A nanobody on the sheet of an ACT domain-containing protein

The surface covered by the nanobody was made mostly of beta strands, with adjoining loops and a little helix. It belonged to an ACT domain-containing protein from the FCB group of bacteria, and it mixed aromatic and aliphatic side chains with polar and charged ones. All structures and outcomes described here came from a computational model and have not been verified by experiment.

Target sequence: MSIAVHEVEYYYAVTKNKPGEAKRLLEFLSEKSVNLLAFTAFPVDDDQSQMDFFPSDPEQLKKAAEDAGISLVGPRRAFLIQGEDKIGALYDLHLKLSNEGINVHASNAVVDGTGRFGYIIWVKKDDYRKASEALKASDWRTIHTSPPGGK

Starting nanobody sequence: QVQLVESGGGSVQPGGSLRLSCVVSGYTDDIAVVGWFRQVPGKGLEWVSGIVLAVGSPYYADSVKGRFTISQDNAKNTVYLQMNSLKPEDTAMYYCAAAEFFFGPNSIYDYWGKGTQVTVSS

Predicted starting complex, target first:
Amino acid sequence: MSIAVHEVEYYYAVTKNKPGEAKRLLEFLSEKSVNLLAFTAFPVDDDQSQMDFFPSDPEQLKKAAEDAGISLVGPRRAFLIQGEDKIGALYDLHLKLSNEGINVHASNAVVDGTGRFGYIIWVKKDDYRKASEALKASDWRTIHTSPPGGK
Amino acid sequence: QVQLVESGGGSVQPGGSLRLSCVVSGYTDDIAVVGWFRQVPGKGLEWVSGIVLAVGSPYYADSVKGRFTISQDNAKNTVYLQMNSLKPEDTAMYYCAAAEFFFGPNSIYDYWGKGTQVTVSS
């Protein structure tokens, strides 16, 4: 059973909760070739939504948001977990955190239709390094850097 | 640790105004949002308003939208709740609270003040 745990950055924005606002931003990100590892959106109140962006390249996201006139809050950190879609994998991960006394503040999990899953975990800042060590996490940017000499 | 101290509560007639203050002190680097909650005795807490500190974005419960305004003064580390057009149903203990994470209405607030009473006489 193979899982990978990554340290990731995310950013969020508060935008108007109106038809077309998410579409407008996502079109802008597409035009700037911004790749997202994850994206969430949910209402804040009747007039506003929160959008969370997990970019593969934070600088591209920040430039695109600036050009769109959207204020981002961040960087903030979380964990992205990827692996085979098996119930025991998530249990083992949570057991490791529980053994260290680390509370999972929030989480989201999805499957991708090929038998694999993605899982996002938020922990409080004071627990982040301890959680990273317990999960043996690797920084997303370090392991996804382009090889020297040109692929 | 983060500490929050409310002030500005009191008694007012219907239609009146009050401004609550929340002084935020201690280690605040991790705080994403400051919010106001209220509680009528024997009832649960009701979220009233919040402000995303990094960008100053305010947001409100429907019951107070248009009447209440949340704002911040970073020089004083203070968040304000201006309450206008007060109604008897606004009578409650008002609490300032702070959260490390902003998840909109699902935010879990880690730090709480002791509260300040607002009473609107009918």

Residues are numbered sequentially along each chain, without an antibody numbering scheme. The binder's CDR3 lay across the target's strands, CDR2 reached target Val14, Val44 and Val73, and CDR1 met target Lys125. Each mutant was made from, and compared with, the best design up to that point, called the template.

With Phe102Tyr in CDR3, affinity probably sank far below the template's. Phe102 had rested against target Tyr12, Val14, Val44 and Gln50, with a backbone hydrogen bond to Gln50. The mutant could not be placed reliably on the target, so any difficulty in housing the added hydroxyl among these partly nonpolar neighbors remained an inference.

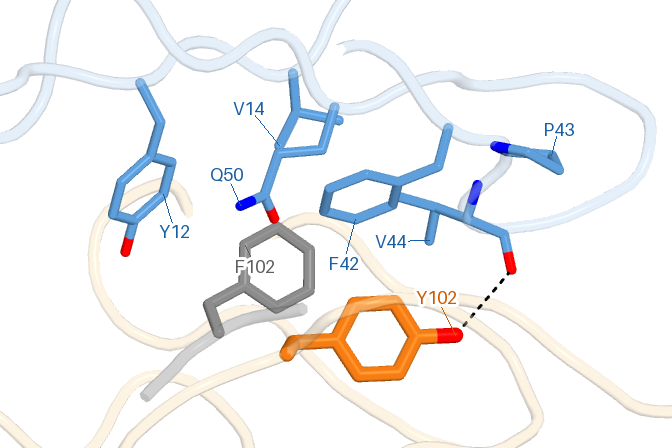
Phe102Tyr near target Tyr12, Val14, Val44 and Gln50, with the old side chain in gray, the new one in orange and target residues in blue. Here and below, any dashes link polar atoms that lie close in one sampled model; a bond that most other predictions lack is treated as absent in the text.

Asp30Ser in CDR1, together with Gly104Lys in CDR3, brought a steep predicted decline. Asp30 had formed a salt bridge with target Lys125, though it also sat near the like-charged Asp126, and the Gly104 backbone had hydrogen-bonded to target Gln50. No dependable complex emerged. Either the lost charge pair or a long side chain in place of glycine could have been responsible.

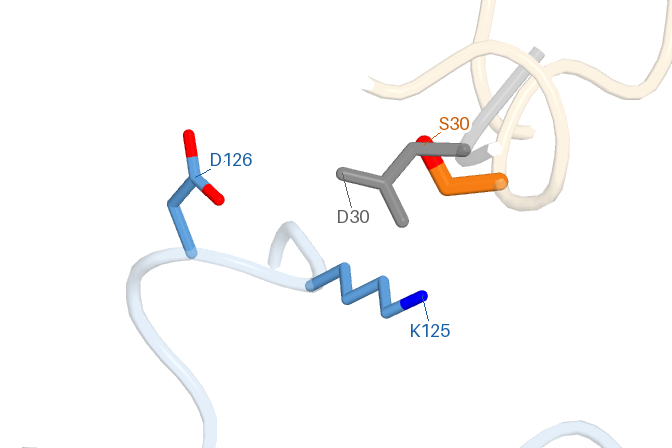
Asp30Ser beside target Lys125 and Asp126.

Under Glu100Ile and Gly104Ser, both in CDR3, computed affinity went down sharply. Glu100 had lain against target Lys124 and made hydrogen bonds to Arg76 and the backbone of Lys125. Isoleucine has no polar side-chain group to offer this basic patch, and serine restricts the backbone more than glycine does. The binding arrangement was again uncertain, and the two effects could not be separated.

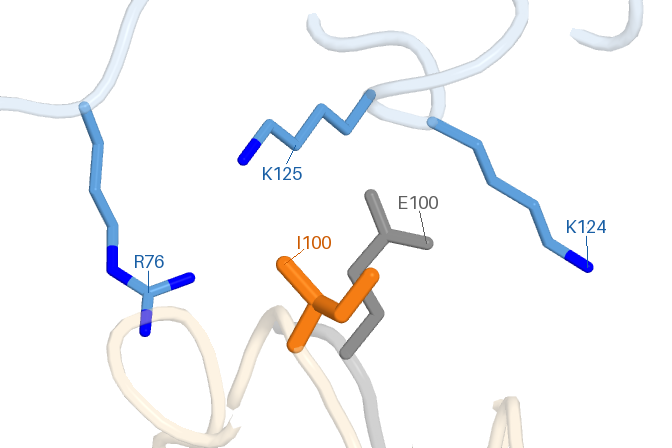
Glu100Ile with target Arg76, Lys124 and Lys125.

Swapping in Asp110Trp left a much weaker predicted binder. This CDR3 aspartate had formed a salt bridge with target Lys124, which a bulky, neutral indole cannot reproduce. The model found no convincing placement for the mutant, but the result suggested that the charge pair was valuable.

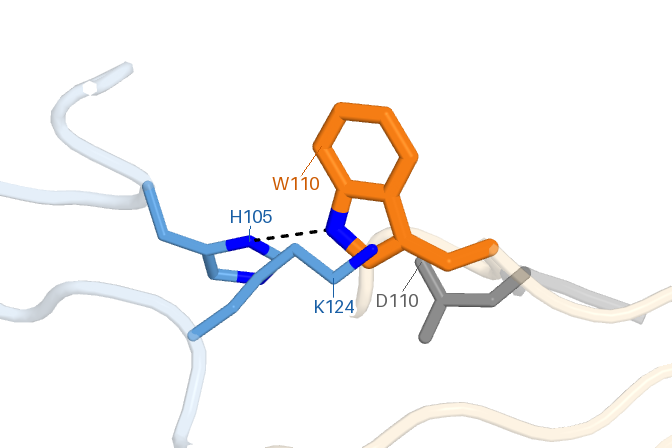
Asp110Trp next to target His105 and Lys124.

For Phe103Ala in CDR3, modelled binding deteriorated greatly. The phenyl ring had nestled among target Phe42, His105, Ala106 and Trp122, whereas alanine only grazed Phe42. Removing the ring probably left a largely aromatic hollow unfilled.

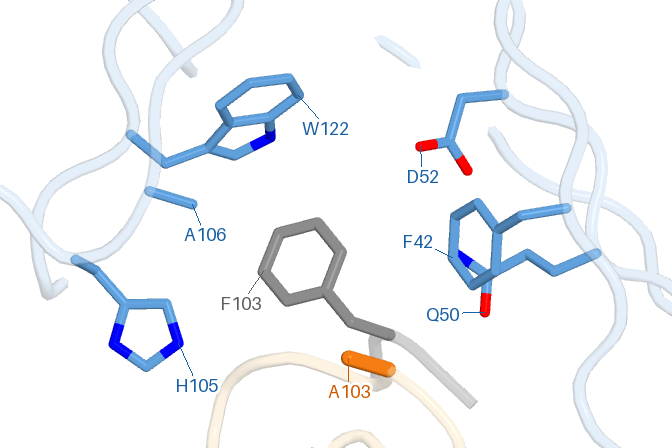
Phe103Ala among target Phe42, His105, Ala106 and Trp122.

Val55Ile in CDR2 probably made a better binder. Valine had leaned on target Val73, and isoleucine kept that contact while extending to Val14. Its extra carbon appeared to span the two nonpolar side chains without sacrificing the branched shape. This mutant became the template.

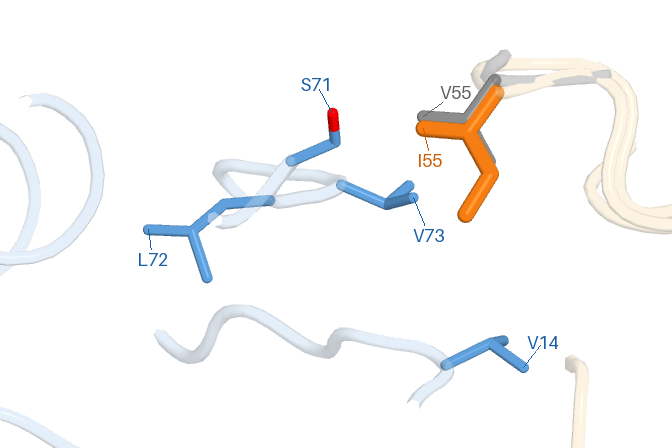
Val55Ile with target Val14 and Val73.

When Phe102Tyr was tried on the new template, predicted affinity again fell far short. This time the contacts could be read: tyrosine kept target Val44 and the backbone bond to Gln50, but no longer packed against Tyr12, Val14 or Gln50. Binder Ser57 also lost Val14, and Gly104 lost its bond to Gln50. The hydroxyl seemed to unseat the ring and disturb its neighbors.

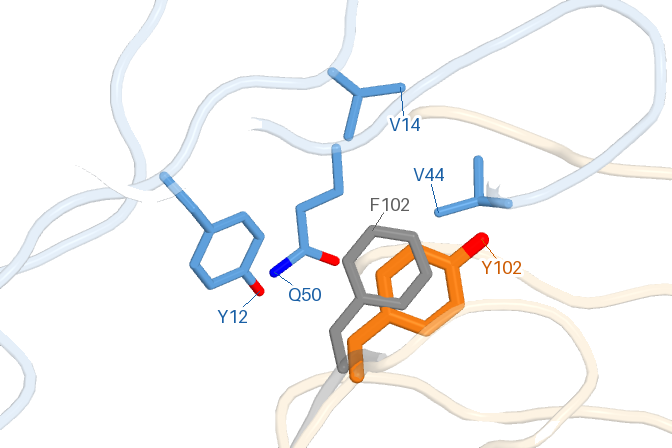
Phe102Tyr with target Tyr12, Val14, Val44 and Gln50.

Ser57Trp in CDR2, combined with Phe101Tyr in CDR3, produced a large computed drop in affinity. Trp57 retained serine's contact with target Val14 and added packing and a hydrogen bond at Gln48, but binder Ile55 lost Val14. Phe101 had sat against target His105, Trp122, Val123 and Lys124. Tyrosine gave up Lys124, reached Arg76 and hydrogen-bonded to the Val123 backbone. The new bonds did not compensate, and neither swap could be blamed alone.

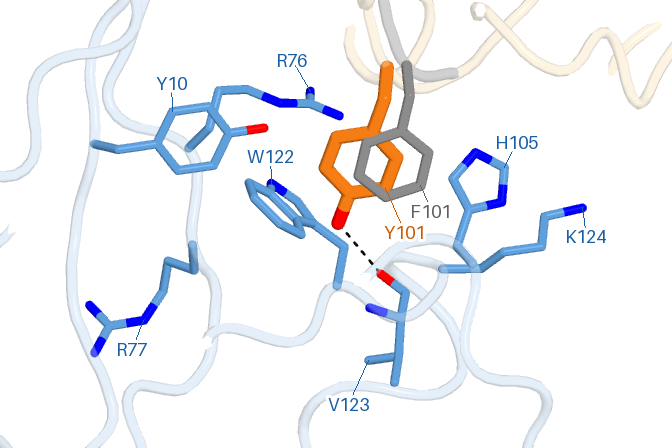
Phe101Tyr among target Arg76, His105, Trp122, Val123 and Lys124.

With Glu100Val and Phe102Trp, expected affinity went down heavily, and no trustworthy complex was obtained. Valine removed the carboxylate from beside target Lys124 and Lys125, while tryptophan enlarged the ring that had fitted between Tyr12 and Val44. Lost polar bonding and crowding were both plausible causes.

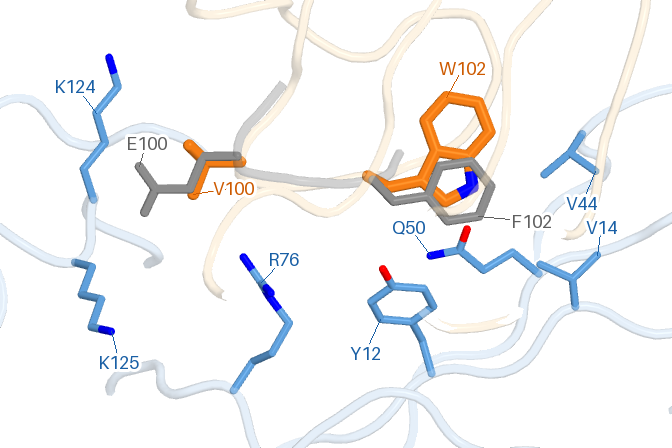
Phe102Trp and Glu100Val with target Tyr12, Val14, Val44, Gln50, Arg76, Lys124 and Lys125.

Phe101Trp on its own gave a far weaker binder in the model. The indole kept all of phenylalanine's partners and added target Tyr10 and Arg76, so the contacts did not explain the loss. A larger ring may touch more of a site while fitting it less comfortably.

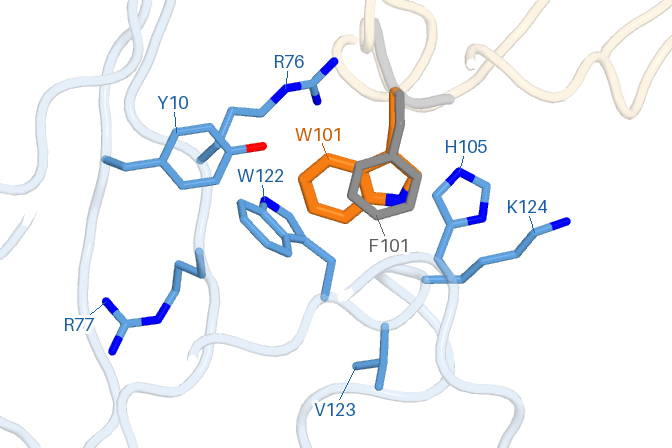
Phe101Trp among target Tyr10, Arg76, His105, Trp122, Val123 and Lys124.

With Ser107Gly and Ile108Pro in CDR3, predicted binding worsened greatly. Position 107 had no lasting hold on the target before or after, but Ile108 had packed against target His105, which proline merely brushed. Binder Ser57 also lost Val14, and Gly104 its bond to Gln50. A flexible glycine beside a rigid proline may have reshaped the loop.

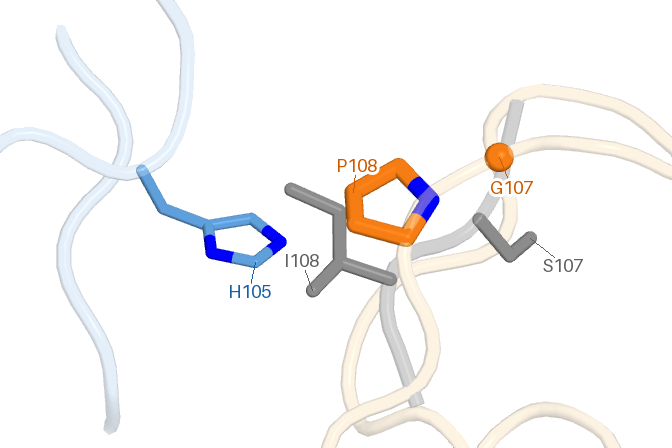
Ile108Pro and Ser107Gly near target His105.

Tyr59Pro at the end of CDR2, paired with Phe102Leu, was probably a much worse binder. Tyr59 had covered target Val44 and Asp45, while proline scarcely reached Asp45. Leu102 held Tyr12 and Gln50 but lost both valines and the backbone bond. Binder Ile55 and Ser57 came away from Val73 and Val14, respectively, suggesting a shift of CDR2. New contacts from binder Asp30 to Arg76 and from Asp110 to Lys124 did not make up for this.

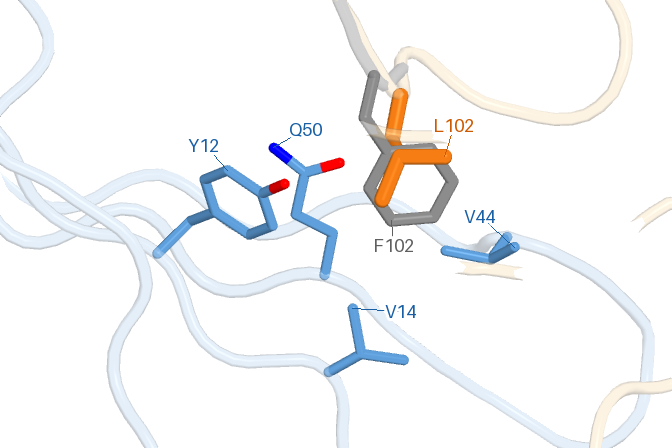
Phe102Leu with target Tyr12, Val14, Val44 and Gln50.

The affinity of the Phe102Ile and Pro105Ile mutant likely fell well below the template's. Like leucine, Ile102 kept only target Tyr12 and Gln50, and Ile105 made just a glancing contact with Val44, where proline had packed. Binder Ile55 lost Val73, Ser57 lost Val14, and Gly104 lost its bond to Gln50. Hydrophobicity alone seemed unable to replace the shapes of the two rings, although their separate contributions were unknown.

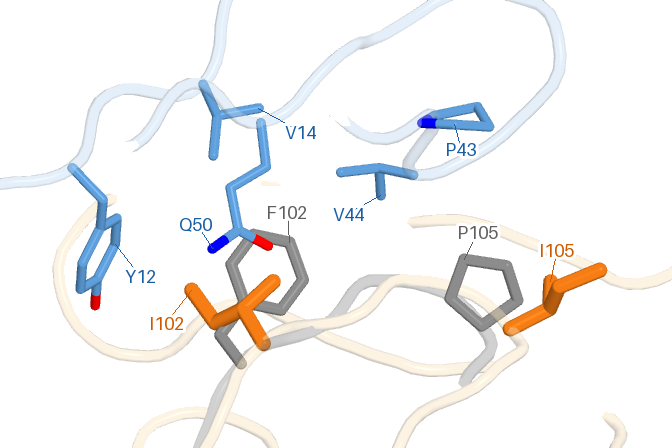
Phe102Ile and Pro105Ile near target Tyr12, Val14, Val44 and Gln50.

Val52Tyr in CDR2 brought a predicted improvement. Valine had only skimmed target Tyr12, Val14 and Val73. Tyrosine packed against Tyr12, Val14, Val44 and Gln50 and hydrogen-bonded to Gln50, while a backbone bond from binder Tyr60 to target Asp45 reappeared. Binder Phe102 ceded Tyr12 and Val14, and Ser57 also left Val14. The patch thus accepted a tyrosine from position 52, apparently because this approach let the ring pack and the hydroxyl find a partner. The swap was carried into the template.

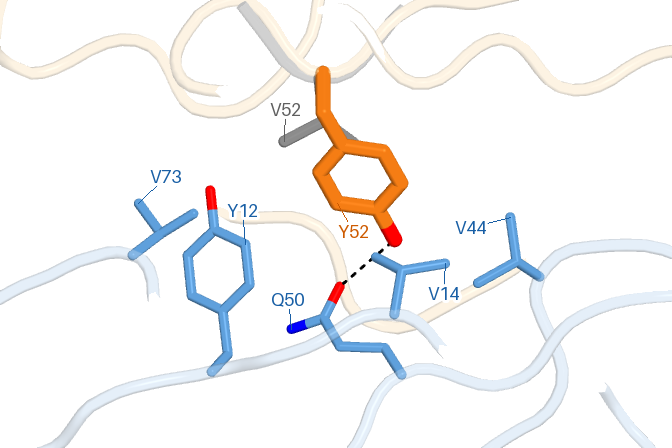
Val52Tyr with target Tyr12, Val14, Val44, Gln50 and Val73.

Under Asp110Tyr, computed affinity went down. Tyrosine still lay against target Lys124 and gained packing and a hydrogen bond at His105, but the salt bridge was gone. Binder Asp30 also moved away from the like charge of target Asp126, to no net benefit. As with tryptophan, an aromatic ring appeared to be a poor exchange for the negative charge.

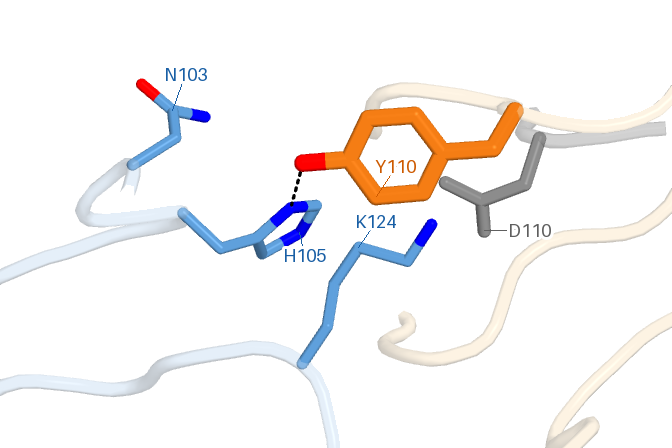
Asp110Tyr beside target His105 and Lys124.

Swapping in Ala32Met in CDR1 and Ser57Thr in CDR2 yielded a stronger predicted binder. Alanine had hardly reached target Tyr12, whereas the long, flexible methionine packed against both Tyr12 and Arg76. Ser57 had by now no regular partner, and threonine lightly touched target Val14 and Gln48. Methionine made the more substantial new contacts, but neither swap was tested alone, and both were kept.

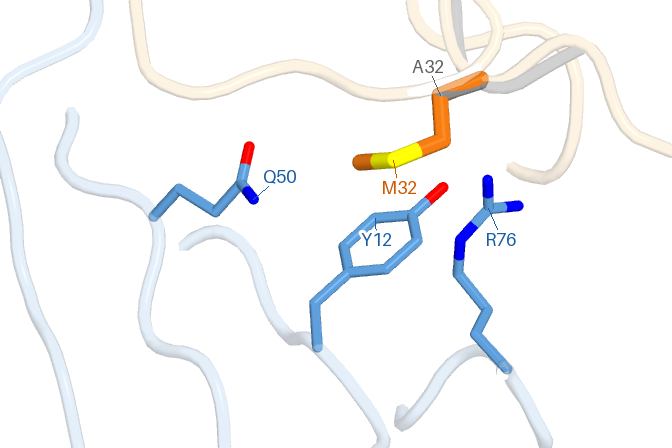
Ala32Met near target Tyr12, Gln50 and Arg76.

That mutant was the best design overall. It carried Ala32Met, Val52Tyr, Val55Ile and Ser57Thr, had a confidently modelled interface, and was predicted to bind far better than the starting nanobody.

Final nanobody sequence: QVQLVESGGGSVQPGGSLRLSCVVSGYTDDIMVVGWFRQVPGKGLEWVSGIYLAIGTPYYADSVKGRFTISQDNAKNTVYLQMNSLKPEDTAMYYCAAAEFFFGPNSIYDYWGKGTQVTVSS

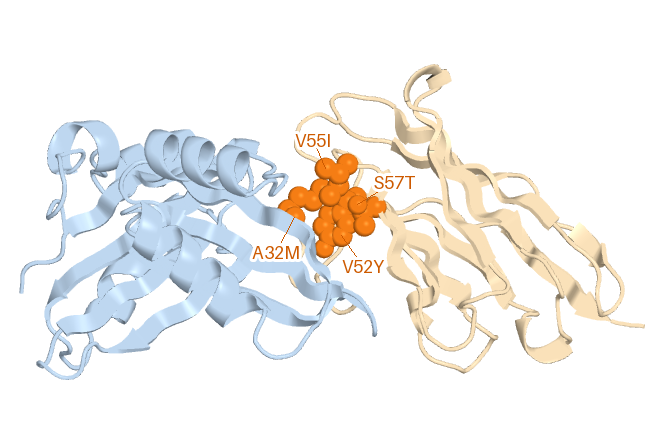
The whole final complex, with the target in pale blue, the binder in pale orange and the side chains that differ from the start as orange spheres.

Taken together, the predictions favored keeping the three CDR3 phenylalanines: Phe101 against target His105, Trp122, Val123 and Lys124, Phe102 against Val44 with its backbone bonded to Gln50, and Phe103 against Phe42, Ala106 and Trp122. They also favored acidic residues facing the target's lysines, most clearly Asp110 opposite Lys124. The support for binder Asp30 and Glu100, like that for Tyr59, Gly104, Pro105 and Ile108, came only from paired swaps.

Predicted gains came from lengthening small CDR1 and CDR2 side chains around target Tyr12 and Val14. The model preferred a hydrogen-bonding aromatic at binder position 52, a longer branched aliphatic at 55 and, as a pair, methionine at 32 with threonine at 57. It argued against enlarging the rings at 101 and 102, removing the ring at 103, trading the charge at 110 for an aromatic and, less certainly, introducing prolines at contact positions. Added contacts tended to help where they filled loosely covered surface, and not where they came from replacing a side chain that already fitted.